Interviewer: The starting design is a nanobody against a Fic/DOC family protein from Methanomethylovorans.

The target is MYIVTADNIKDIHDEVIANSGGSPGVLIIGTLEHISFECNRKQRAFVKAAVALHGVVTMHPFFDGNKRTGLAIAYVILRSHGYELQAEEEDIIDFLLQVACYKVDLKGVEEWFRKSTVRA

The nanobody is QVQLQESGGGLVQAGGSLRLSCVASGRVPRPLEMVWFRQAPGKERKFVAAIFLSYTNYAESVKGRFTISRDNAKNTVHLQMNSLKPEDTAVYYCHSFDISNFRFYWGKGTQVTVSS

Backbone model:
Amino acid sequence: MYIVTADNIKDIHDEVIANSGGSPGVLIIGTLEHISFECNRKQRAFVKAAVALHGVVTMHPFFDGNKRTGLAIAYVILRSHGYELQAEEEDIIDFLLQVACYKVDLKGVEEWFRKSTVRA
Amino acid sequence: QVQLQESGGGLVQAGGSLRLSCVASGRVPRPLEMVWFRQAPGKERKFVAAIFLSYTNYAESVKGRFTISRDNAKNTVHLQMNSLKPEDTAVYYCHSFDISNFRFYWGKGTQVTVSS
């Protein structure tokens, strides 16, 4: 996924809710458009994935599933650029909680991806 | 727990075709992404193809020859491999990421051997 759209993020969210449960629905549509726009300005895989994850997790465009959706879209971006996420469940949960609590900025997310992925 | 089972591997002549299948079973959530990797003897595991929703991605070395597809009703992913080359010889692994539980699952692999 080299081009990110608001519809892509929404489609991924719909699938996340179907798998995990929770209330469907977009809380703020303009936020999805903003996140997609900022993602598409970036060429590097880790930066693009970081904008997607950090944006979805911290700006809360959905009622539920923002952490899972943010991770899912970032994961798809990384895979499409030839990277495999290698992290334990506990590390992923802790990382997402830290992002959601504003303890990790964009650069911190990029660094976490660099440490937590391998070239596939 | 999700269990992944590959099938469809075997010996085939160069230029031939094989169709791999990966069936997800057990307590089966619908996985967000299903991925094929391959590993030649003594080499690192390499990405082959992935399917996520309606989106597909392929390694450059297999584009135009391999097609990944998904049958959600049977929790099955297929890899149609055409125009096979000796360099495609490897153990092919099915892989999934369960976003609900943040867990990665691997199959045991299926051998594909392409003879000259």

Numbering sequentially along each chain, how does it sit?

Designer: Mostly against helices. CDR1 forms salt bridges with target Glu15 and Arg79, CDR2 covers target Ile12 and Val76, and CDR3 lies along target Arg68, Leu71 and Ile92. All structures and outcomes here are computed predictions, not experimental findings.

Interviewer: The first round changes binder Val35 to Ser and Phe97 to Lys. The valine grazes target Arg79, and the phenylalanine rests on target Leu71, Tyr75 and Ile92. Would you expect a destabilised complex?

Designer: Yes, likely so, and no reliable pose emerges. Burying a charge in a hydrophobic patch could be costly, though neither change is isolated.

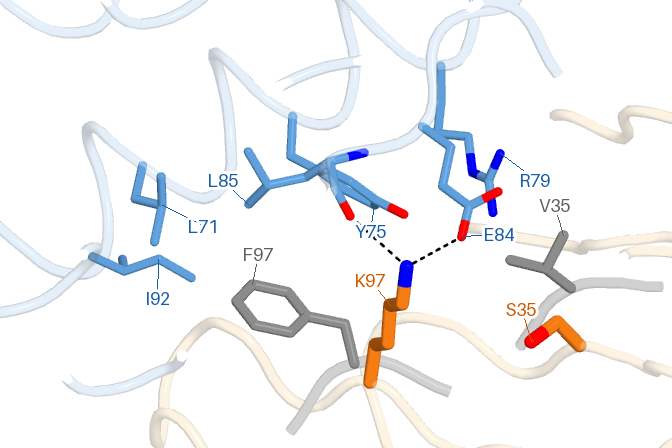
Binder Phe97 to Lys and Val35 to Ser near target Leu71, Tyr75 and Arg79, with old side chains gray, new ones orange and target residues blue. Throughout, dashed lines are the polar contacts of just the one model drawn; the text follows the consensus of the predictions, so the two can differ.

Interviewer: Next come Asn57 to Gln in CDR2 and Asn101 to Lys in CDR3, where the asparagines only brush target Ser80 and Glu89, respectively. Is affinity gained or lost?

Designer: Gained, by prediction, and this becomes the incumbent. Gln57 packs against target Arg79 and Ser80 and hydrogen-bonds to their backbone, while Lys101 still just brushes Glu89. Either change could be responsible.

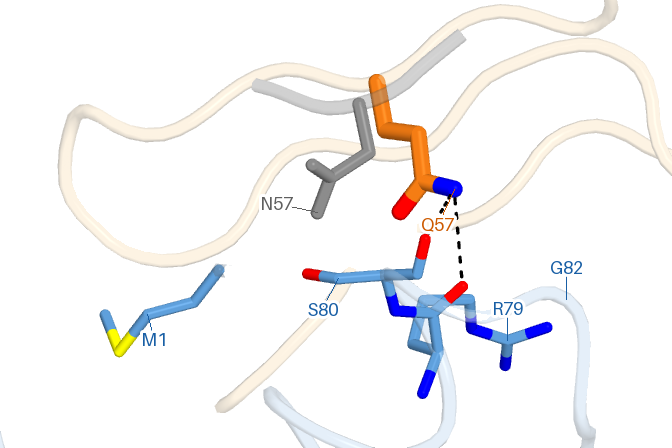
Binder Asn57 to Gln beside target Arg79 and Ser80.

Interviewer: CDR1's Arg30 has a salt bridge to target Glu15 and a backbone hydrogen bond with Asn19. What's the verdict on Arg30 to Gln?

Designer: Unfavorable, with much weaker predicted binding. Glutamine keeps neither interaction, and contacts slip in all three loops, suggesting that the charge pair anchors them.

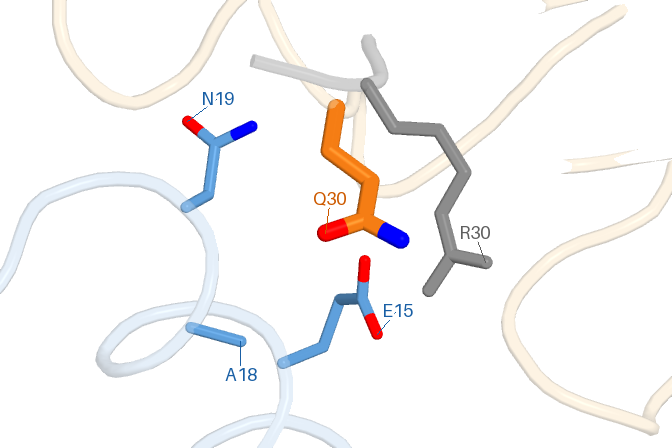
Binder Arg30 to Gln near target Glu15 and Asn19.

Interviewer: In CDR3, Phe97 meets target Leu71 and Tyr75, and Phe104 meets target Leu85. What do Phe97 to Tyr and Phe104 to Tyr together do to affinity?

Designer: They reduce it sharply in the prediction, leaving no trustworthy pose. One or both hydroxyls may lack room or a partner.

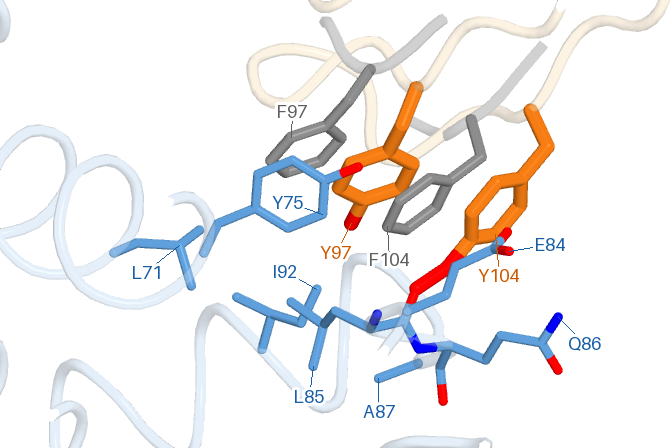
Binder Phe97 to Tyr and Phe104 to Tyr near target Leu71, Tyr75 and Leu85.

Interviewer: Would Leu32 to Tyr with Phe104 to Ile leave binding unaffected? CDR1's leucine sits against target Ala72, the phenylalanine against Leu85.

Designer: No, predicted binding drops steeply, and the placement is uncertain. Tyrosine might crowd the helix, or isoleucine might fit poorly.

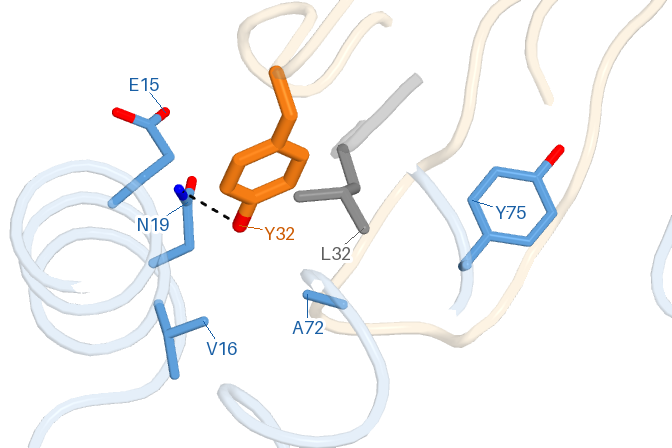
Binder Leu32 to Tyr near target Glu15 and Ala72.

Interviewer: Is Val35 to Asn with Phe97 to Tyr worth pursuing? Again, the originals lie by target Arg79 and on Leu71 and Tyr75, respectively.

Designer: No, it is expected to bind far worse, without a convincing pose. Every variant replacing Phe97 has lost ground, which hints at a need for a nonpolar ring, but each carries a second change.

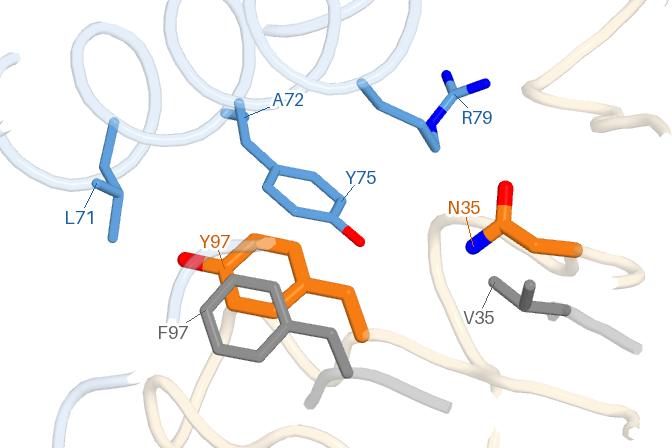
Binder Phe97 to Tyr and Val35 to Asn near target Leu71, Tyr75 and Arg79.

Interviewer: Would Phe104 to Ile alone, at the contact with target Leu85, destabilise the complex?

Designer: Yes, severely in the model, with no dependable pose. Hydrophobicity apparently cannot substitute for the flat ring. This could also account for the earlier pairing's loss, leaving Tyr32 unjudged.

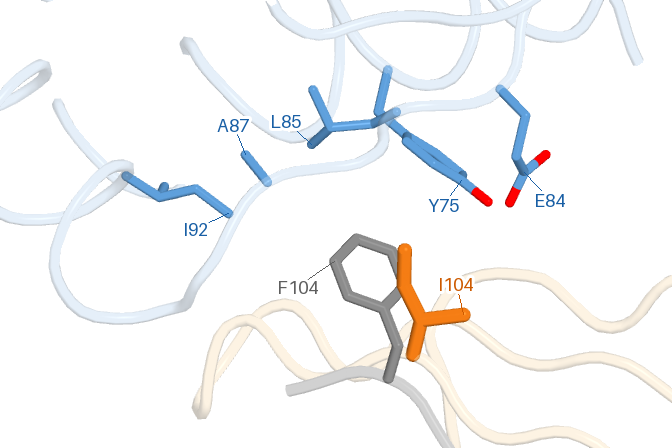
Binder Phe104 to Ile near target Tyr75, Leu85 and Ile92.

Interviewer: Now Glu33 to Gln and Phe102 to Ser. The CDR1 glutamate hydrogen-bonds to target Tyr75 and pairs with Arg79. The CDR3 ring nestles among target Arg68, Leu71, Glu89, Ile92, Ile93 and Leu96. Gain or loss?

Designer: A large predicted loss, and the pose is unresolved. A charge and a well-surrounded ring disappear together, so either could explain it.

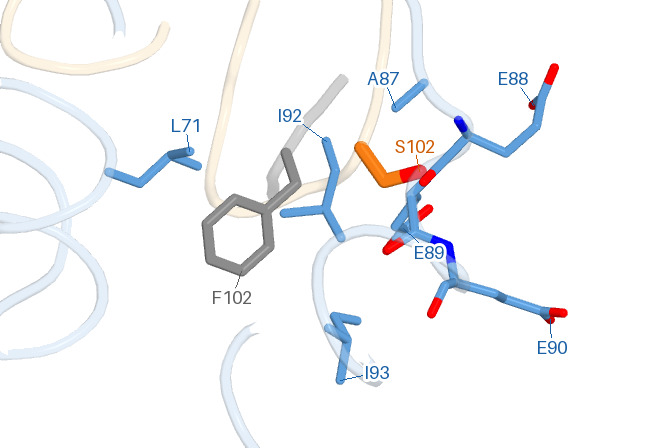
Binder Phe102 to Ser, laid onto the earlier design's pose, near target Leu71, Ile92 and Ile93.

Interviewer: CDR3's Ile99 lies against target Arg68, Leu71 and Ala72, with a backbone hydrogen bond to Arg68. Your verdict on Ile99 to Leu?

Designer: Much weaker computed binding. Leucine keeps that packing and adds target Val16, but it and binder Ser100 lose their backbone bonds to Arg68, and Phe102 loses touch with that arginine. Isoleucine's branching near the backbone may hold the loop in shape.

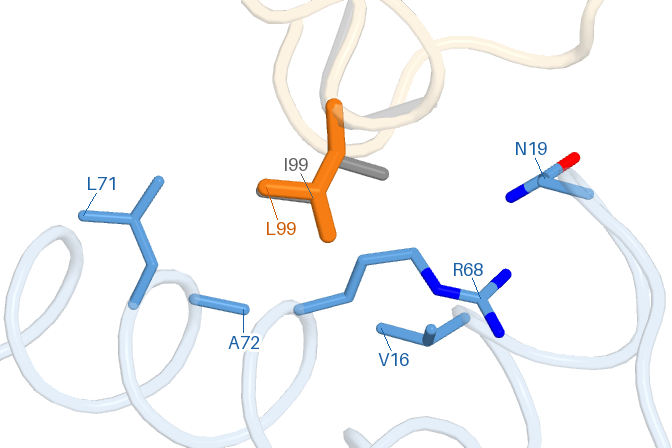
Binder Ile99 to Leu among target Val16, Arg68, Leu71 and Ala72.

Interviewer: Back at the ring against target Leu85, what does Phe104 to His do to affinity?

Designer: It lowers predicted affinity. Histidine trades that packing for a hydrogen bond to the backbone of target Ala87, and binder Tyr55 loses its bond to target Asn8. The loss is milder than with isoleucine, perhaps because a flat ring remains.

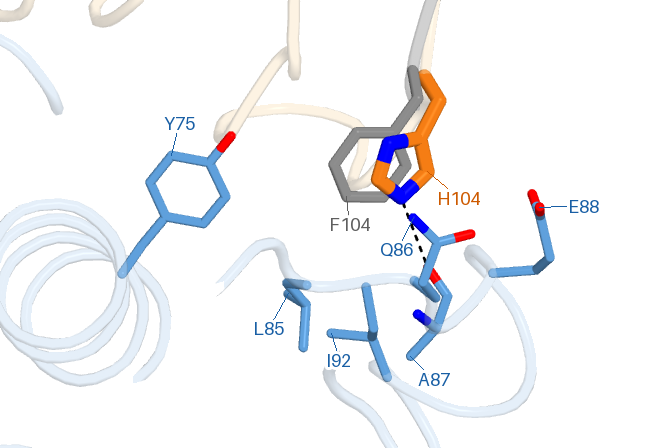
Binder Phe104 to His near target Leu85 and Ala87.

Interviewer: CDR2's Tyr55 touches target Met1 and hydrogen-bonds to Asn8. CDR3's Ser100 touches target Ser20 and bonds through its backbone to Arg68. Would Tyr55 to Leu with Ser100 to Ala leave binding as it is?

Designer: No, modelled binding falls. Leu55 finds no lasting contact, and Ala100 keeps Ser20 but loses the Arg68 bond. Both may contribute.

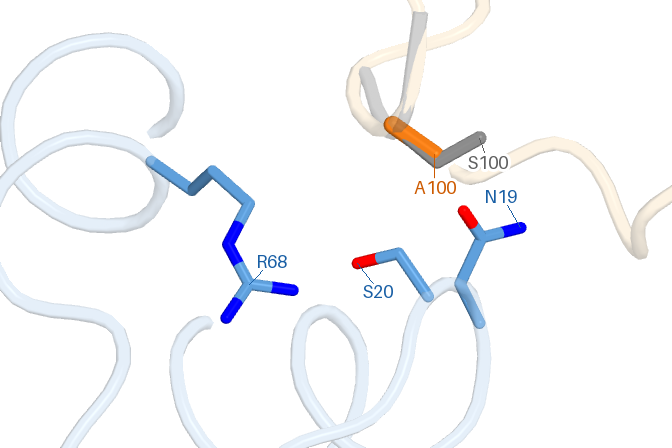
Binder Ser100 to Ala near target Ser20 and Arg68.

Interviewer: Lys101 hardly reaches target Glu89. Is the reversal, Lys101 to Asn, worth pursuing?

Designer: No, it is predicted to bind worse. Asparagine makes the same glancing contact, so contacts don't explain this. Longer-range attraction between lysine and the target's acidic residues might.

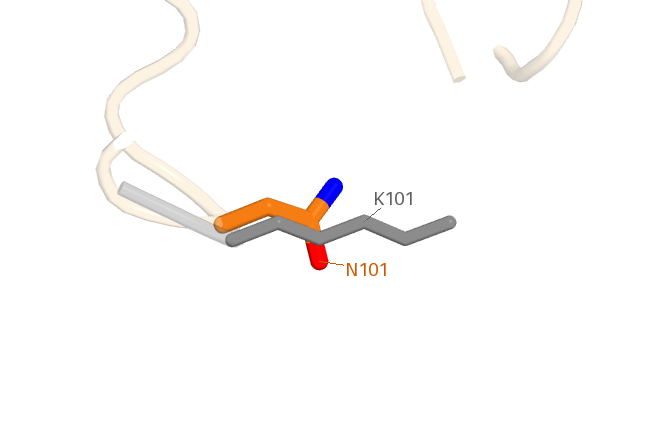
Binder Lys101 to Asn, with no target residue close enough to draw.

Interviewer: Would Phe102 to Tyr, in the pocket around target Leu71, Ile92, Ile93 and Leu96, destabilise the complex?

Designer: No, it is likely stabilised, and this is the new incumbent. Tyrosine keeps the same neighbours, while binder Ile99 and Ser100 lose their backbone bonds to target Arg68, so those bonds seem dispensable. The contacts don't account for the gain, though the hydroxyl may suit the pocket's polar rim.

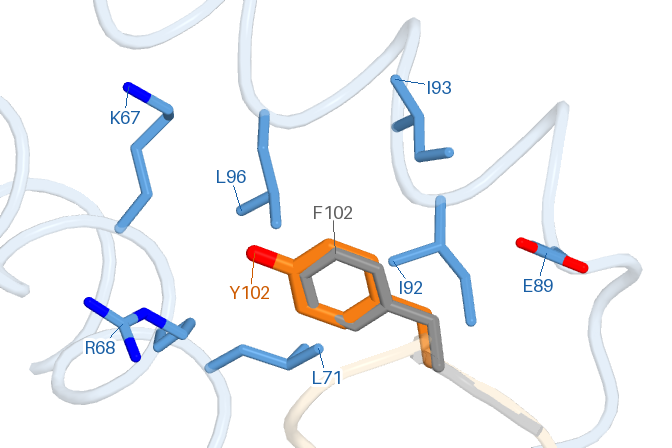
Binder Phe102 to Tyr among target Arg68, Leu71, Ile92, Ile93 and Leu96.

Interviewer: Gln57 now rests on target Ser80. Does Gln57 to Asn gain or lose affinity?

Designer: Neither; predicted affinity is about the same, and the incumbent keeps Gln57. Asparagine only skims target Arg79 and Ser80. Taken together, the reversals suggest that Lys101 supplied the earlier gain.

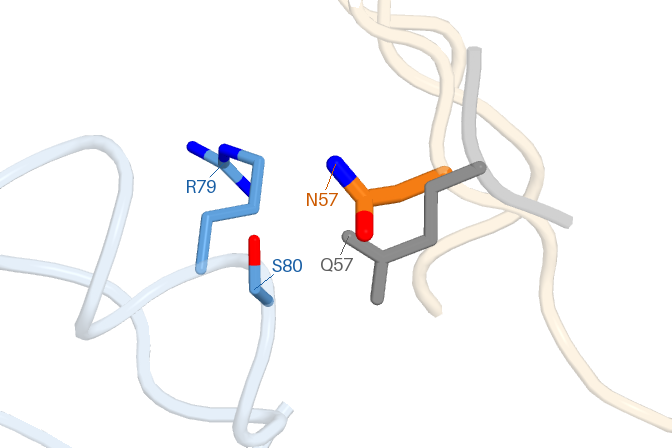
Binder Gln57 to Asn beside target Arg79 and Ser80.

Interviewer: CDR1's Pro29 leans on target Asn19. What's the verdict on Pro29 to Arg?

Designer: Favorable, with stronger predicted binding, so it is carried forward. Arginine retains Asn19, extends to target Ser20 and hydrogen-bonds to its backbone. A long hydrogen-bond donor plausibly suits this helix end, where carbonyls tend to be exposed.

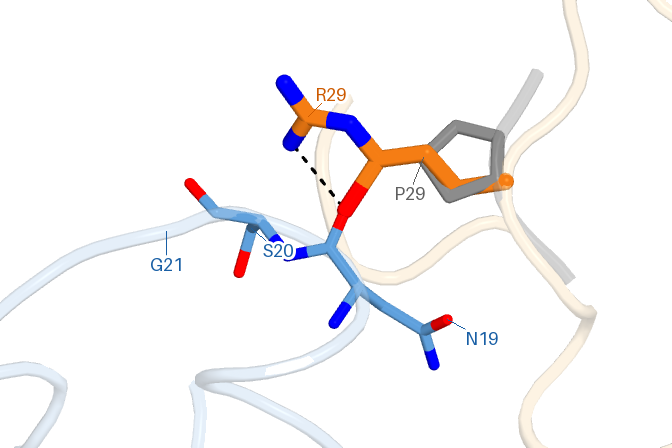
Binder Pro29 to Arg near target Asn19, Ser20 and Gly21.

Interviewer: What do Ile99 to Met and Phe104 to Leu do to affinity? The isoleucine contacts target Arg68, Leu71 and Ala72, the phenylalanine Leu85.

Designer: They cut predicted affinity heavily. Met99 retains only Ala72, and Leu104 merely skirts target Leu85, Gln86 and Ala87. Both seem to fit loosely, though their shares can't be separated.

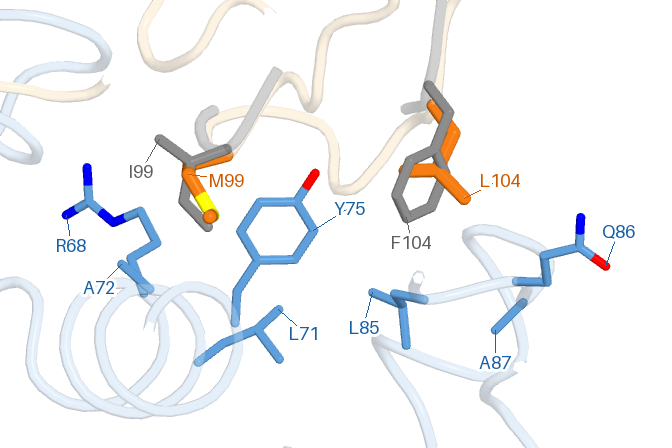
Binder Ile99 to Met and Phe104 to Leu near target Leu71, Ala72 and Leu85.

Interviewer: CDR2's Phe52 covers target Ile12 and Val76. Would Phe52 to Asp leave binding unaffected?

Designer: No, computed binding plunges, and no credible pose remains. A small charged group probably cannot cover that greasy surface and pays to shed its water.

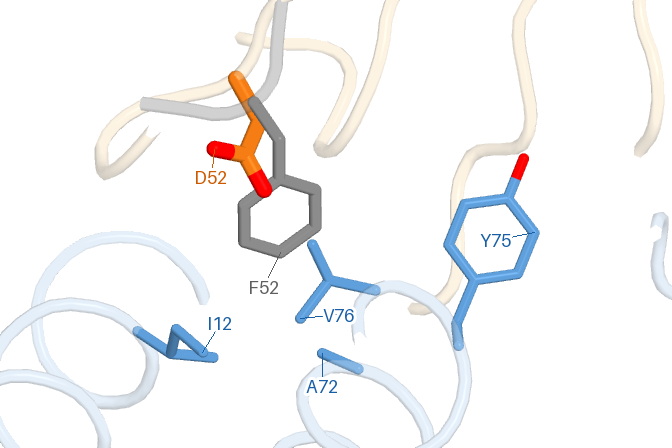
Binder Phe52 to Asp, laid onto the earlier design's pose, near target Ile12 and Val76.

Interviewer: Which design is best overall?

Designer: The one carrying Pro29 to Arg, Asn57 to Gln, Asn101 to Lys and Phe102 to Tyr. It is predicted to bind far better than the start, with a confidently modelled interface.

Its sequence is QVQLQESGGGLVQAGGSLRLSCVASGRVRRPLEMVWFRQAPGKERKFVAAIFLSYTQYAESVKGRFTISRDNAKNTVHLQMNSLKPEDTAVYYCHSFDISKYRFYWGKGTQVTVSS

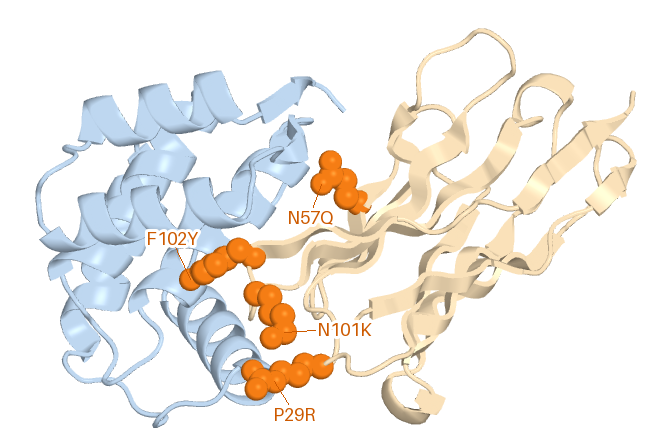
The whole final complex, target pale blue and binder pale orange, with side chains that differ from the start as orange spheres.

Interviewer: So what does this target want from a binder?

Designer: The predictions favor closely fitted hydrophobic side chains: binder Phe52 over target Ile12 and Val76, Ile99 against Leu71 and Ala72, Phe104 on Leu85, and Tyr102 in the pocket by Ile92 and Leu96. Around these they favor positive residues: binder Arg30 paired with target Glu15, Arg29 reaching Ser20, and Lys101 near Glu89. Binder Phe97, Glu33 and Tyr55 look worth keeping, though none is changed alone, and position 57 accepts either amide. They argue against neutralising position 30, putting an acid at 52, or treating hydrophobic residues as interchangeable at 99 and 104.